# Nanobody substitutions against a polymerase nucleotidyl transferase domain

The target is a polymerase nucleotidyl transferase domain-containing protein from Acidobacteriota.

Target sequence, possibly a single domain of the protein: MRPEIESKRERIAEICRKYHVRRLAVFGSAVRSDFDPKHSDIDLLLELGSTLETRAEDYFGFTREVEELFGRDVDIVESGAVKNRIVREEIDRTKVLLYAA

Starting nanobody (VHH), numbered sequentially along the chain: QVQLVESGGGLVQAGGSLRLSCAASGSDISVLYAGWYRQAPGKQREVVATSADRGGTFYADSVKGRFTISRDNDKNTVDLQMNNLKPEDTADYYCRASISTPITPSRNYWGQGTQVTVSS

All structures and outcomes here come from a structure prediction model, and none has been tested experimentally.

## Step 1: G55W

G55W in CDR2 scores about level with the starting design. The glycine only grazes target L52, whereas tryptophan rests against target L52 and R55. Binder R54 also loses its proximity to the like-charged target R55. Both changes look helpful on paper, yet neither shows up as a gain, and the starting sequence remains the working design.

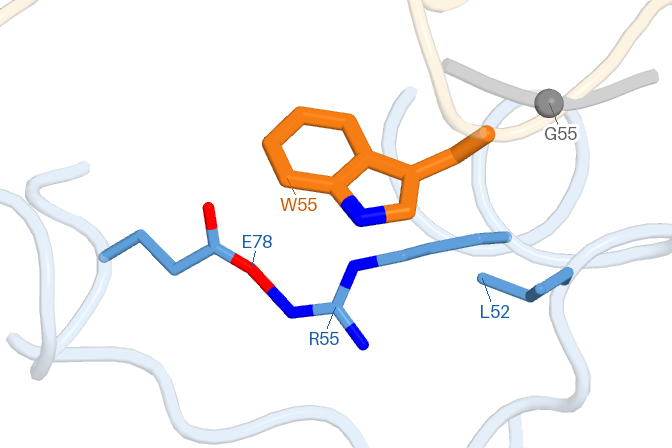
G55W near target L52, R55 and E78, with the old side chain in gray, the new one in orange and target residues in blue. The close-ups each come from a single predicted structure, whose polar contacts are dashed; the discussion ignores those that don't recur across predictions.

## Step 2: S106T

The CDR3 substitution S106T has no clear effect on the predicted stability of the complex. Serine hydrogen-bonds to the backbone of target I76. Threonine loses that bond despite keeping a hydroxyl, and only brushes target Y59, I76 and V77. Binder R54 again sits clear of target R55. The serine bond appears dispensable in this setting, but with nothing gained, S106 stays.

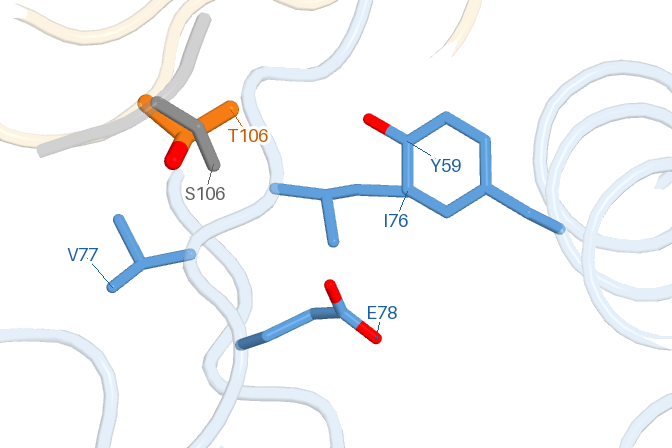
S106T beside target Y59, I76, V77 and E78.

## Step 3: P105A

By the score, P105A is on a par with the working design. This CDR3 proline lies against target V77 and V87, while the smaller alanine reaches only V77. Neither the ring nor the contact with V87 seems essential. Proline is retained.

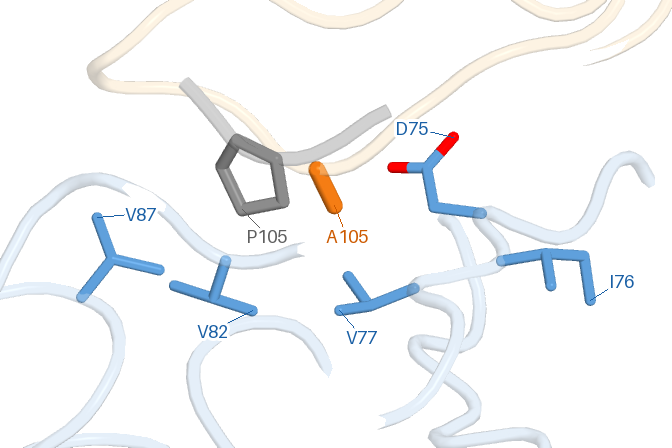
P105A with target D75, I76, V77, V82 and V87.

## Step 4: G56S

G56S in CDR2 leaves the score essentially unchanged. Glycine forms a backbone-to-backbone hydrogen bond with target L52. Serine also bonds to the L52 backbone and adds contact with target E53. One arrangement seems about as useful as the other, and the substitution is not adopted.

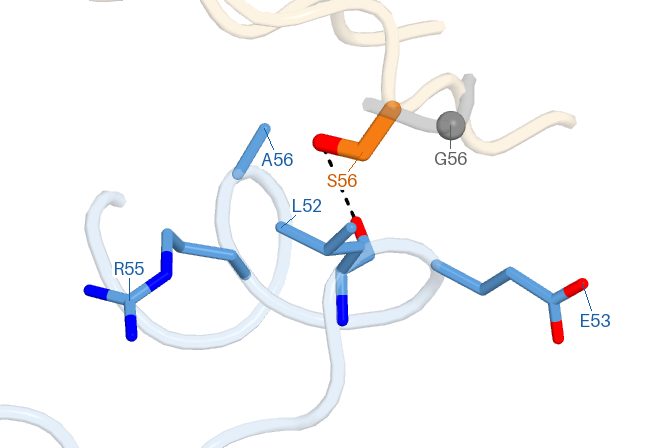
G56S next to target L52, E53, R55 and A56.

## Step 5: R96W

R96W in CDR3 is predicted to neither stabilize nor destabilize the complex appreciably. Arginine contacts target F60 and forms a salt bridge with target E67. Tryptophan gives up the bridge and lies against target R55, A56 and F60, and the nanobody shifts its pose.

Binder Y33 loses its hydrogen bond to target R55 and its contacts with A56 and Y59, meeting L52 instead. Binder Y37 reaches target A56, and binder T50 bonds to the target L52 backbone. These gains may offset the losses. The working design keeps R96.

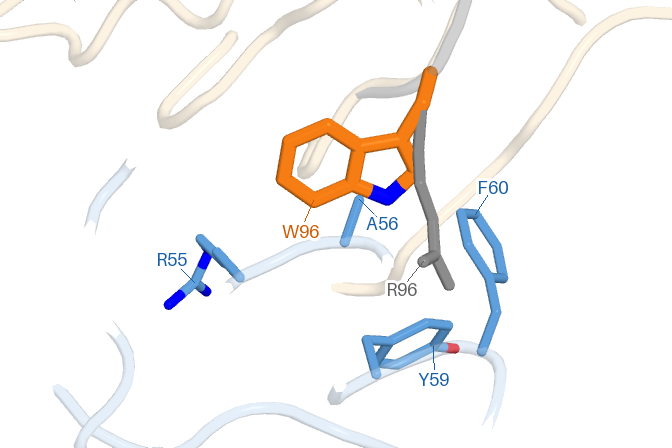
R96W with target R55, A56, Y59 and F60, the old binder superimposed on the new pose.

## Step 6: P105V

With P105V, the score again holds roughly steady. Valine preserves proline's contacts with target V77 and V87, and binder R54 is no longer close to target R55. Proline, alanine and valine perform alike, suggesting that this nonpolar patch accepts a range of small hydrophobic side chains. P105 stays.

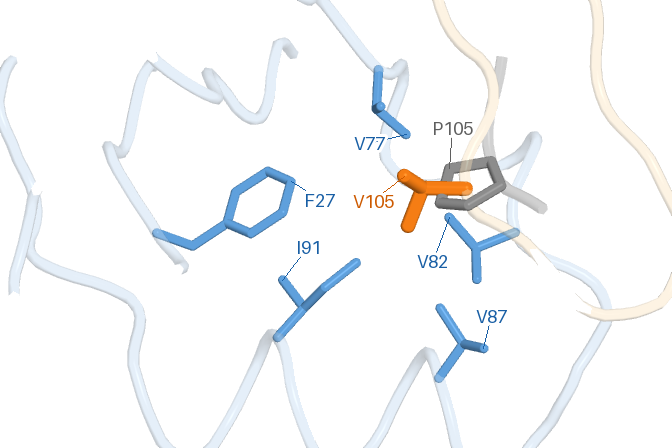
P105V among target F27, V77, V82, V87 and I91.

## Step 7: T50S

T50S in CDR2 is predicted to stabilize the complex. Both threonine and serine sit against target F60, so the contacts do not explain the gain. Removing a methyl group may let the aromatic ring settle more comfortably against the nanobody. T50S enters the working design.

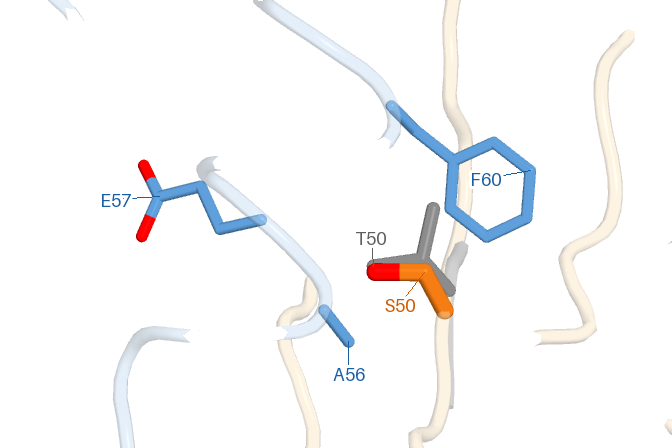
T50S facing target A56, E57 and F60.

## Step 8: A52D

Adding A52D in CDR2 gives a design that is superior by the score. Alanine contacts target A56, while aspartate lies along target R55 and forms a salt bridge with it. The backbone hydrogen bond between binder G56 and target L52 is lost. Pairing a carboxylate with the arginine probably outweighs that loss, particularly with the positive binder R54 nearby. The working design now carries T50S/A52D.

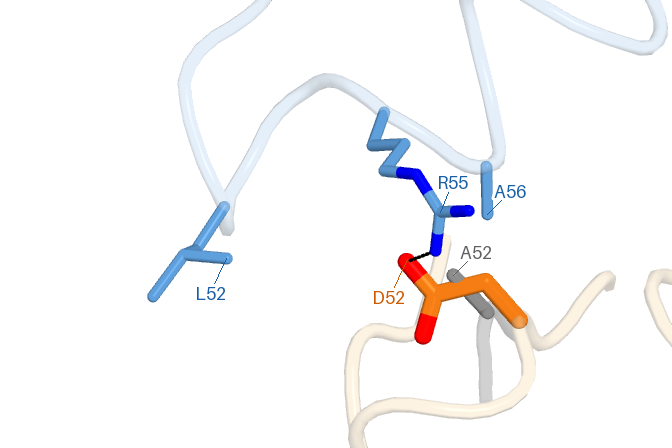
A52D beside target L52, R55 and A56.

## Step 9: G35I

G35I in CDR1 is predicted to destabilize the complex. Glycine makes only marginal contact with target F60, and isoleucine presses directly against it. However, binder Y37 and S50 both lose their contacts with F60, and the salt bridge from binder D52 to target R55 disappears. The space above the glycine may be room that F60 needs in order to reach its other partners. G35 is kept.

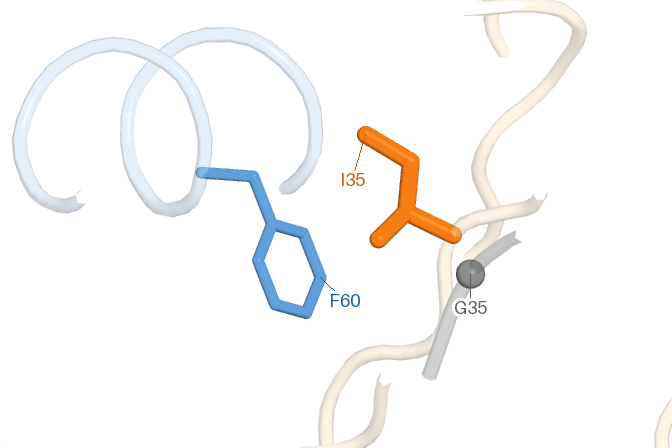
G35I opposite target F60.

## Step 10: S98T

The CDR3 variant S98T is superior to the working design by the score. Serine and threonine each hydrogen-bond to target Y59 and rest against it, so the contacts offer no clear reason. The branched side chain might hold the hydroxyl more steadily or fill the space better. S98T is carried forward, giving T50S/A52D/S98T.

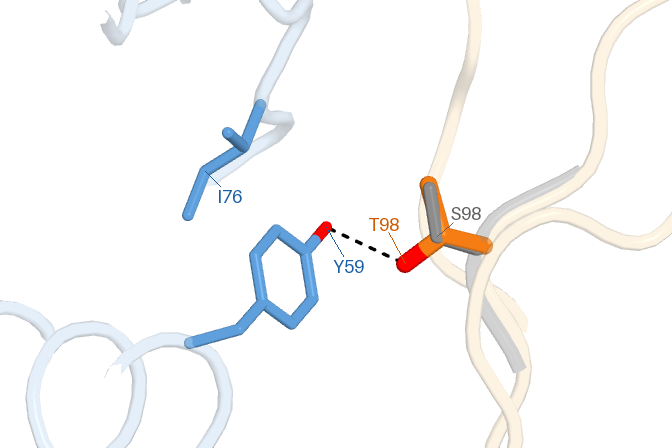
S98T near target Y59 and I76.

## Step 11: R96S

R96S is predicted to destabilize the complex severely. In the working design, this arginine forms a salt bridge with target E67. With serine, the model cannot place the nanobody reliably, so new contacts cannot be assigned. Tryptophan also lacked the bridge but was tolerated in the starting background, so charge is unlikely to be the whole explanation. The position may need a side chain large enough to reach the target. R96 remains.

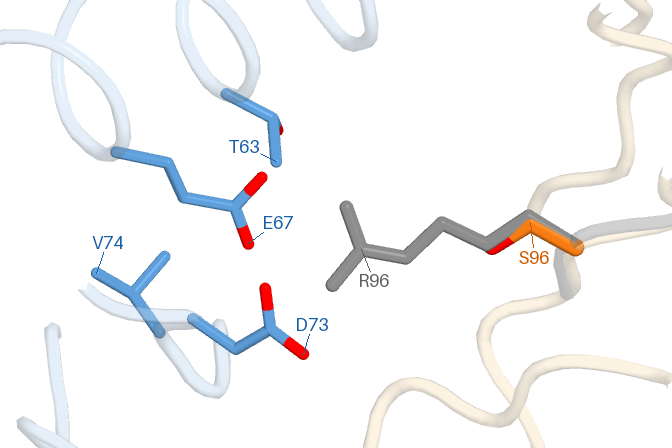
R96S with target T63, E67, D73 and V74, the variant superimposed on the earlier design's pose.

## Step 12: R107D

By the score, R107D in CDR3 is far inferior. Arginine lies against target D75 and forms salt bridges with both D75 and D41. The aspartate variant has no dependable modelled pose. A short, negative side chain facing these carboxylates would be expected to turn attraction into repulsion, which plausibly accounts for the result. The working design retains R107.

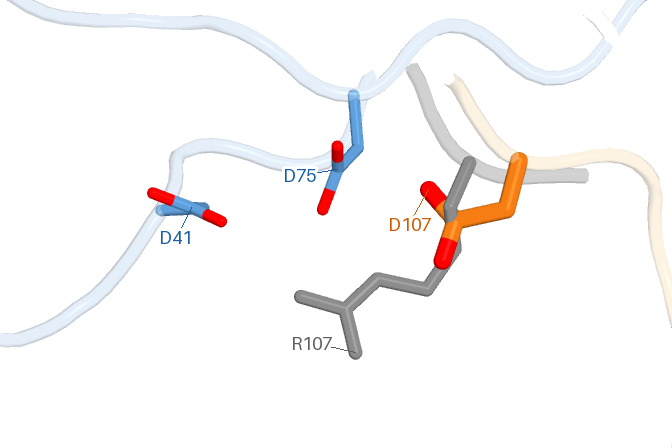
R107D with target D41 and D75.

## Step 13: R54S

R54S in CDR2 lowers the predicted stability of the complex. The binder's arginine sits against target R55 despite their matching charges, whereas serine hardly reaches it. The salt bridge from binder D52 to R55 is lost as well. R54 may contribute useful packing or help position the loop, so an apparent charge conflict is not always worth removing. It stays in place.

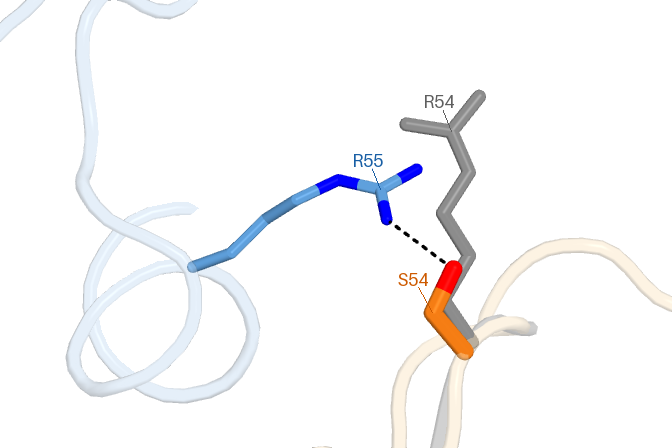
R54S next to target R55.

## Step 14: N108R

The CDR3 substitution N108R proves inferior by the score. Asparagine hydrogen-bonds to the backbone of target V74, and its own backbone bonds to target D75. Arginine keeps the D75 bond and loses the one to V74. It adds a hydrogen bond to target T63, packing against T63 and I76, and a salt bridge with E67, while binder R96 gains a bridge to target D73.

These additions do not pay off. A short amide may suit the target's strand better, or a second arginine may compete with R96 around E67. N108 is kept.

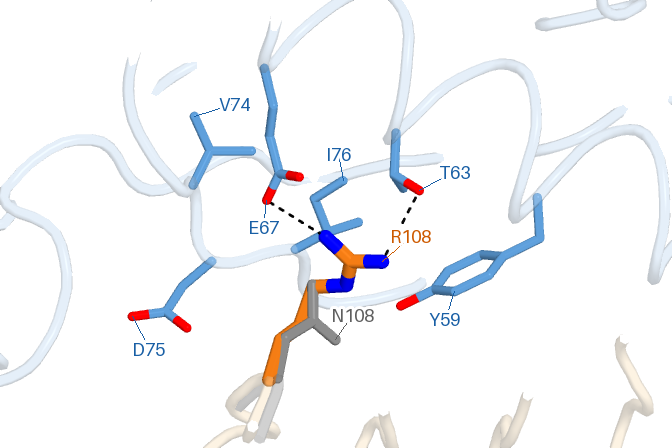
N108R among target Y59, T63, E67, V74, D75 and I76.

## Step 15: F58G

F58G in CDR2 is predicted to make the complex more stable. Phenylalanine leans on target E57, which glycine scarcely contacts. Elsewhere, binder V47 gains contact with target R64, S50 with target A56, and R96 with target F60. Removing the ring, a poor partner for a carboxylate, may let the target's helix sit closer. The working design becomes T50S/A52D/F58G/S98T.

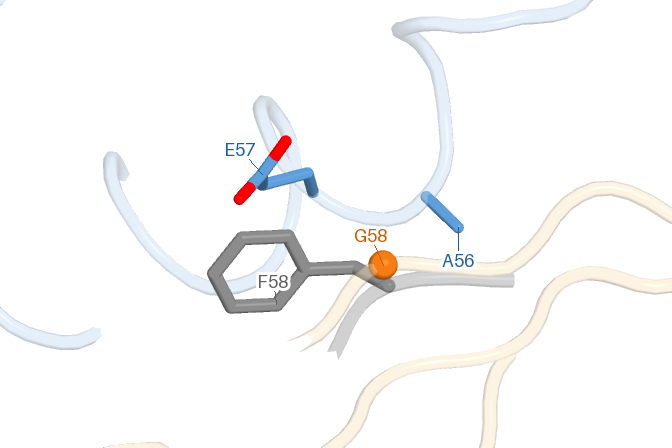
F58G facing target A56 and E57.

## Step 16: G58I

At the same position, G58I is predicted to destabilize the complex strongly. Isoleucine contacts target A56 and E57, where glycine only skims E57, and binder R96 gains a salt bridge with target D73. But binder Y33 loses its packing against target R55, and binder Y37 and V47 both lose target F60.

A side chain here seems to disturb the wider fit. Size alone is probably not the cause, since the earlier designs accommodate phenylalanine, and branching near the backbone may be especially awkward. G58 stays.

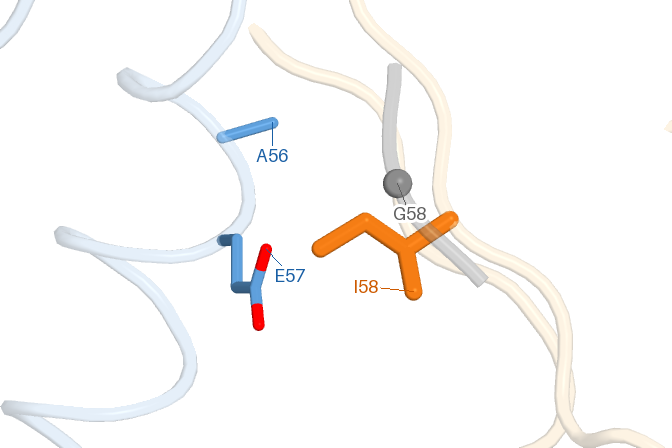
G58I beside target A56 and E57.

## Step 17: Y33R

Y33R in CDR1 is markedly inferior by the score. Tyrosine hydrogen-bonds to target R55 and E78, and nestles against those residues as well as Y59 and F60. With arginine, the predicted placement of the nanobody becomes unreliable. Although arginine could in principle pair with E78, it removes the aromatic ring and would bring positive charge close to R55. Y33 is retained.

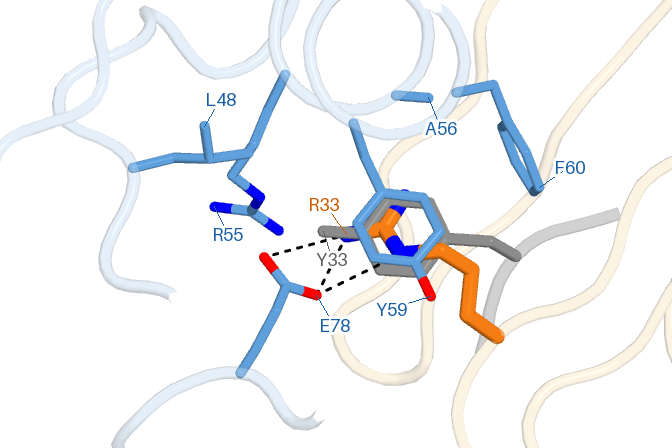
Y33R with target L48, R55, A56, Y59, F60 and E78.

## Step 18: Y33W

Y33W also reduces the predicted stability, though less drastically. Tryptophan keeps the contacts with target R55, Y59 and F60 and adds L48 and A56, but loses tyrosine's hydrogen bonds to R55 and E78. Taken with the arginine result, this suggests that the site favors both an aromatic ring and a well-placed hydroxyl. The working design keeps tyrosine.

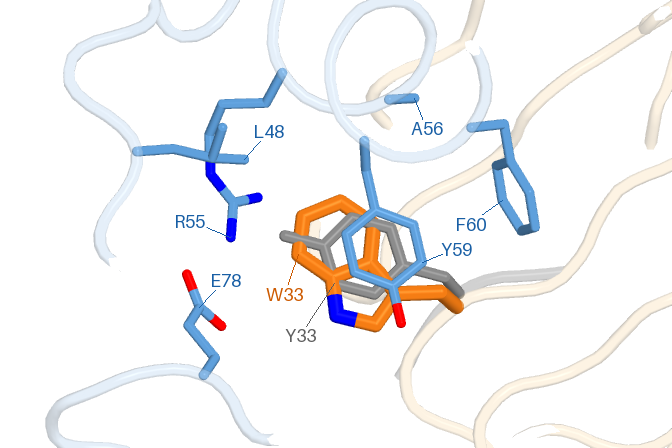
Y33W among target L48, R55, A56, Y59, F60 and E78.

## Step 19: S51L

S51L in CDR2 yields a design that is inferior by the score. Serine and leucine are both at the fringe of contact with target A56 and F60, so their direct interactions explain little. Binder R96 loses its packing against F60, hinting at an indirect disturbance from the larger side chain. S51 is kept.

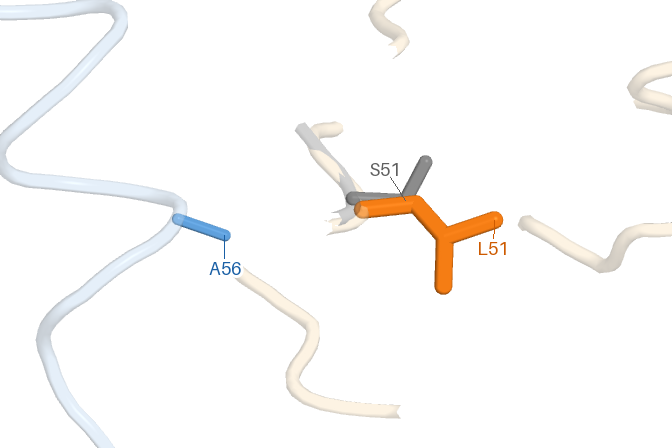
S51L near target A56.

## The resulting design

The best design overall is T50S/A52D/F58G/S98T. It is far superior to the start by the score, and its interface is predicted with confidence.

Final sequence: QVQLVESGGGLVQAGGSLRLSCAASGSDISVLYAGWYRQAPGKQREVVASSDDRGGTGYADSVKGRFTISRDNDKNTVDLQMNNLKPEDTADYYCRATISTPITPSRNYWGQGTQVTVSS

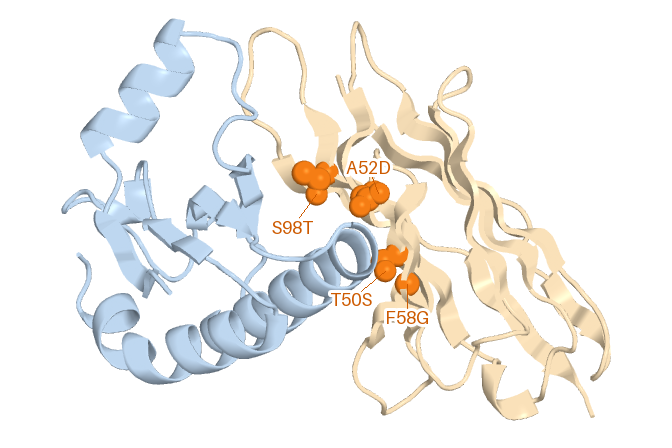
The whole final complex, with the target in pale blue, the binder in pale orange and side chains that differ from the start as orange spheres.

## What the predictions favor against this target

The predictions favor a close fit to the target helix that bears R55, A56, Y59 and F60. Binder Y33 is central, combining ring packing with hydrogen bonds to target R55 and E78. Binder Y37, V47, S50 and R96 join it around target F60. Small residues at binder positions 35, 50, 51 and 58 appear to leave room for this fit, and threonine at 98 is preferred to serine against target Y59.

Charge pairing supports the modelled interface. Binder D52 and D53 form salt bridges with target R55, with binder R54 packed alongside. Binder R96 pairs with target E67, and R107 with target D75. Along the target's strand, the short amide of binder N108 is preferred to arginine, and framework W110 hydrogen-bonds to nearby target D73. Binder positions 55, 56, 105 and 106 tolerate the substitutions tried, without benefit.

The predictions argue against replacing binder Y33, shortening R54 or R96 to serine, or placing negative charge at 107. They also disfavor branched hydrophobic residues at 35, 51 and 58, each of which costs contacts with target F60 elsewhere in the binder.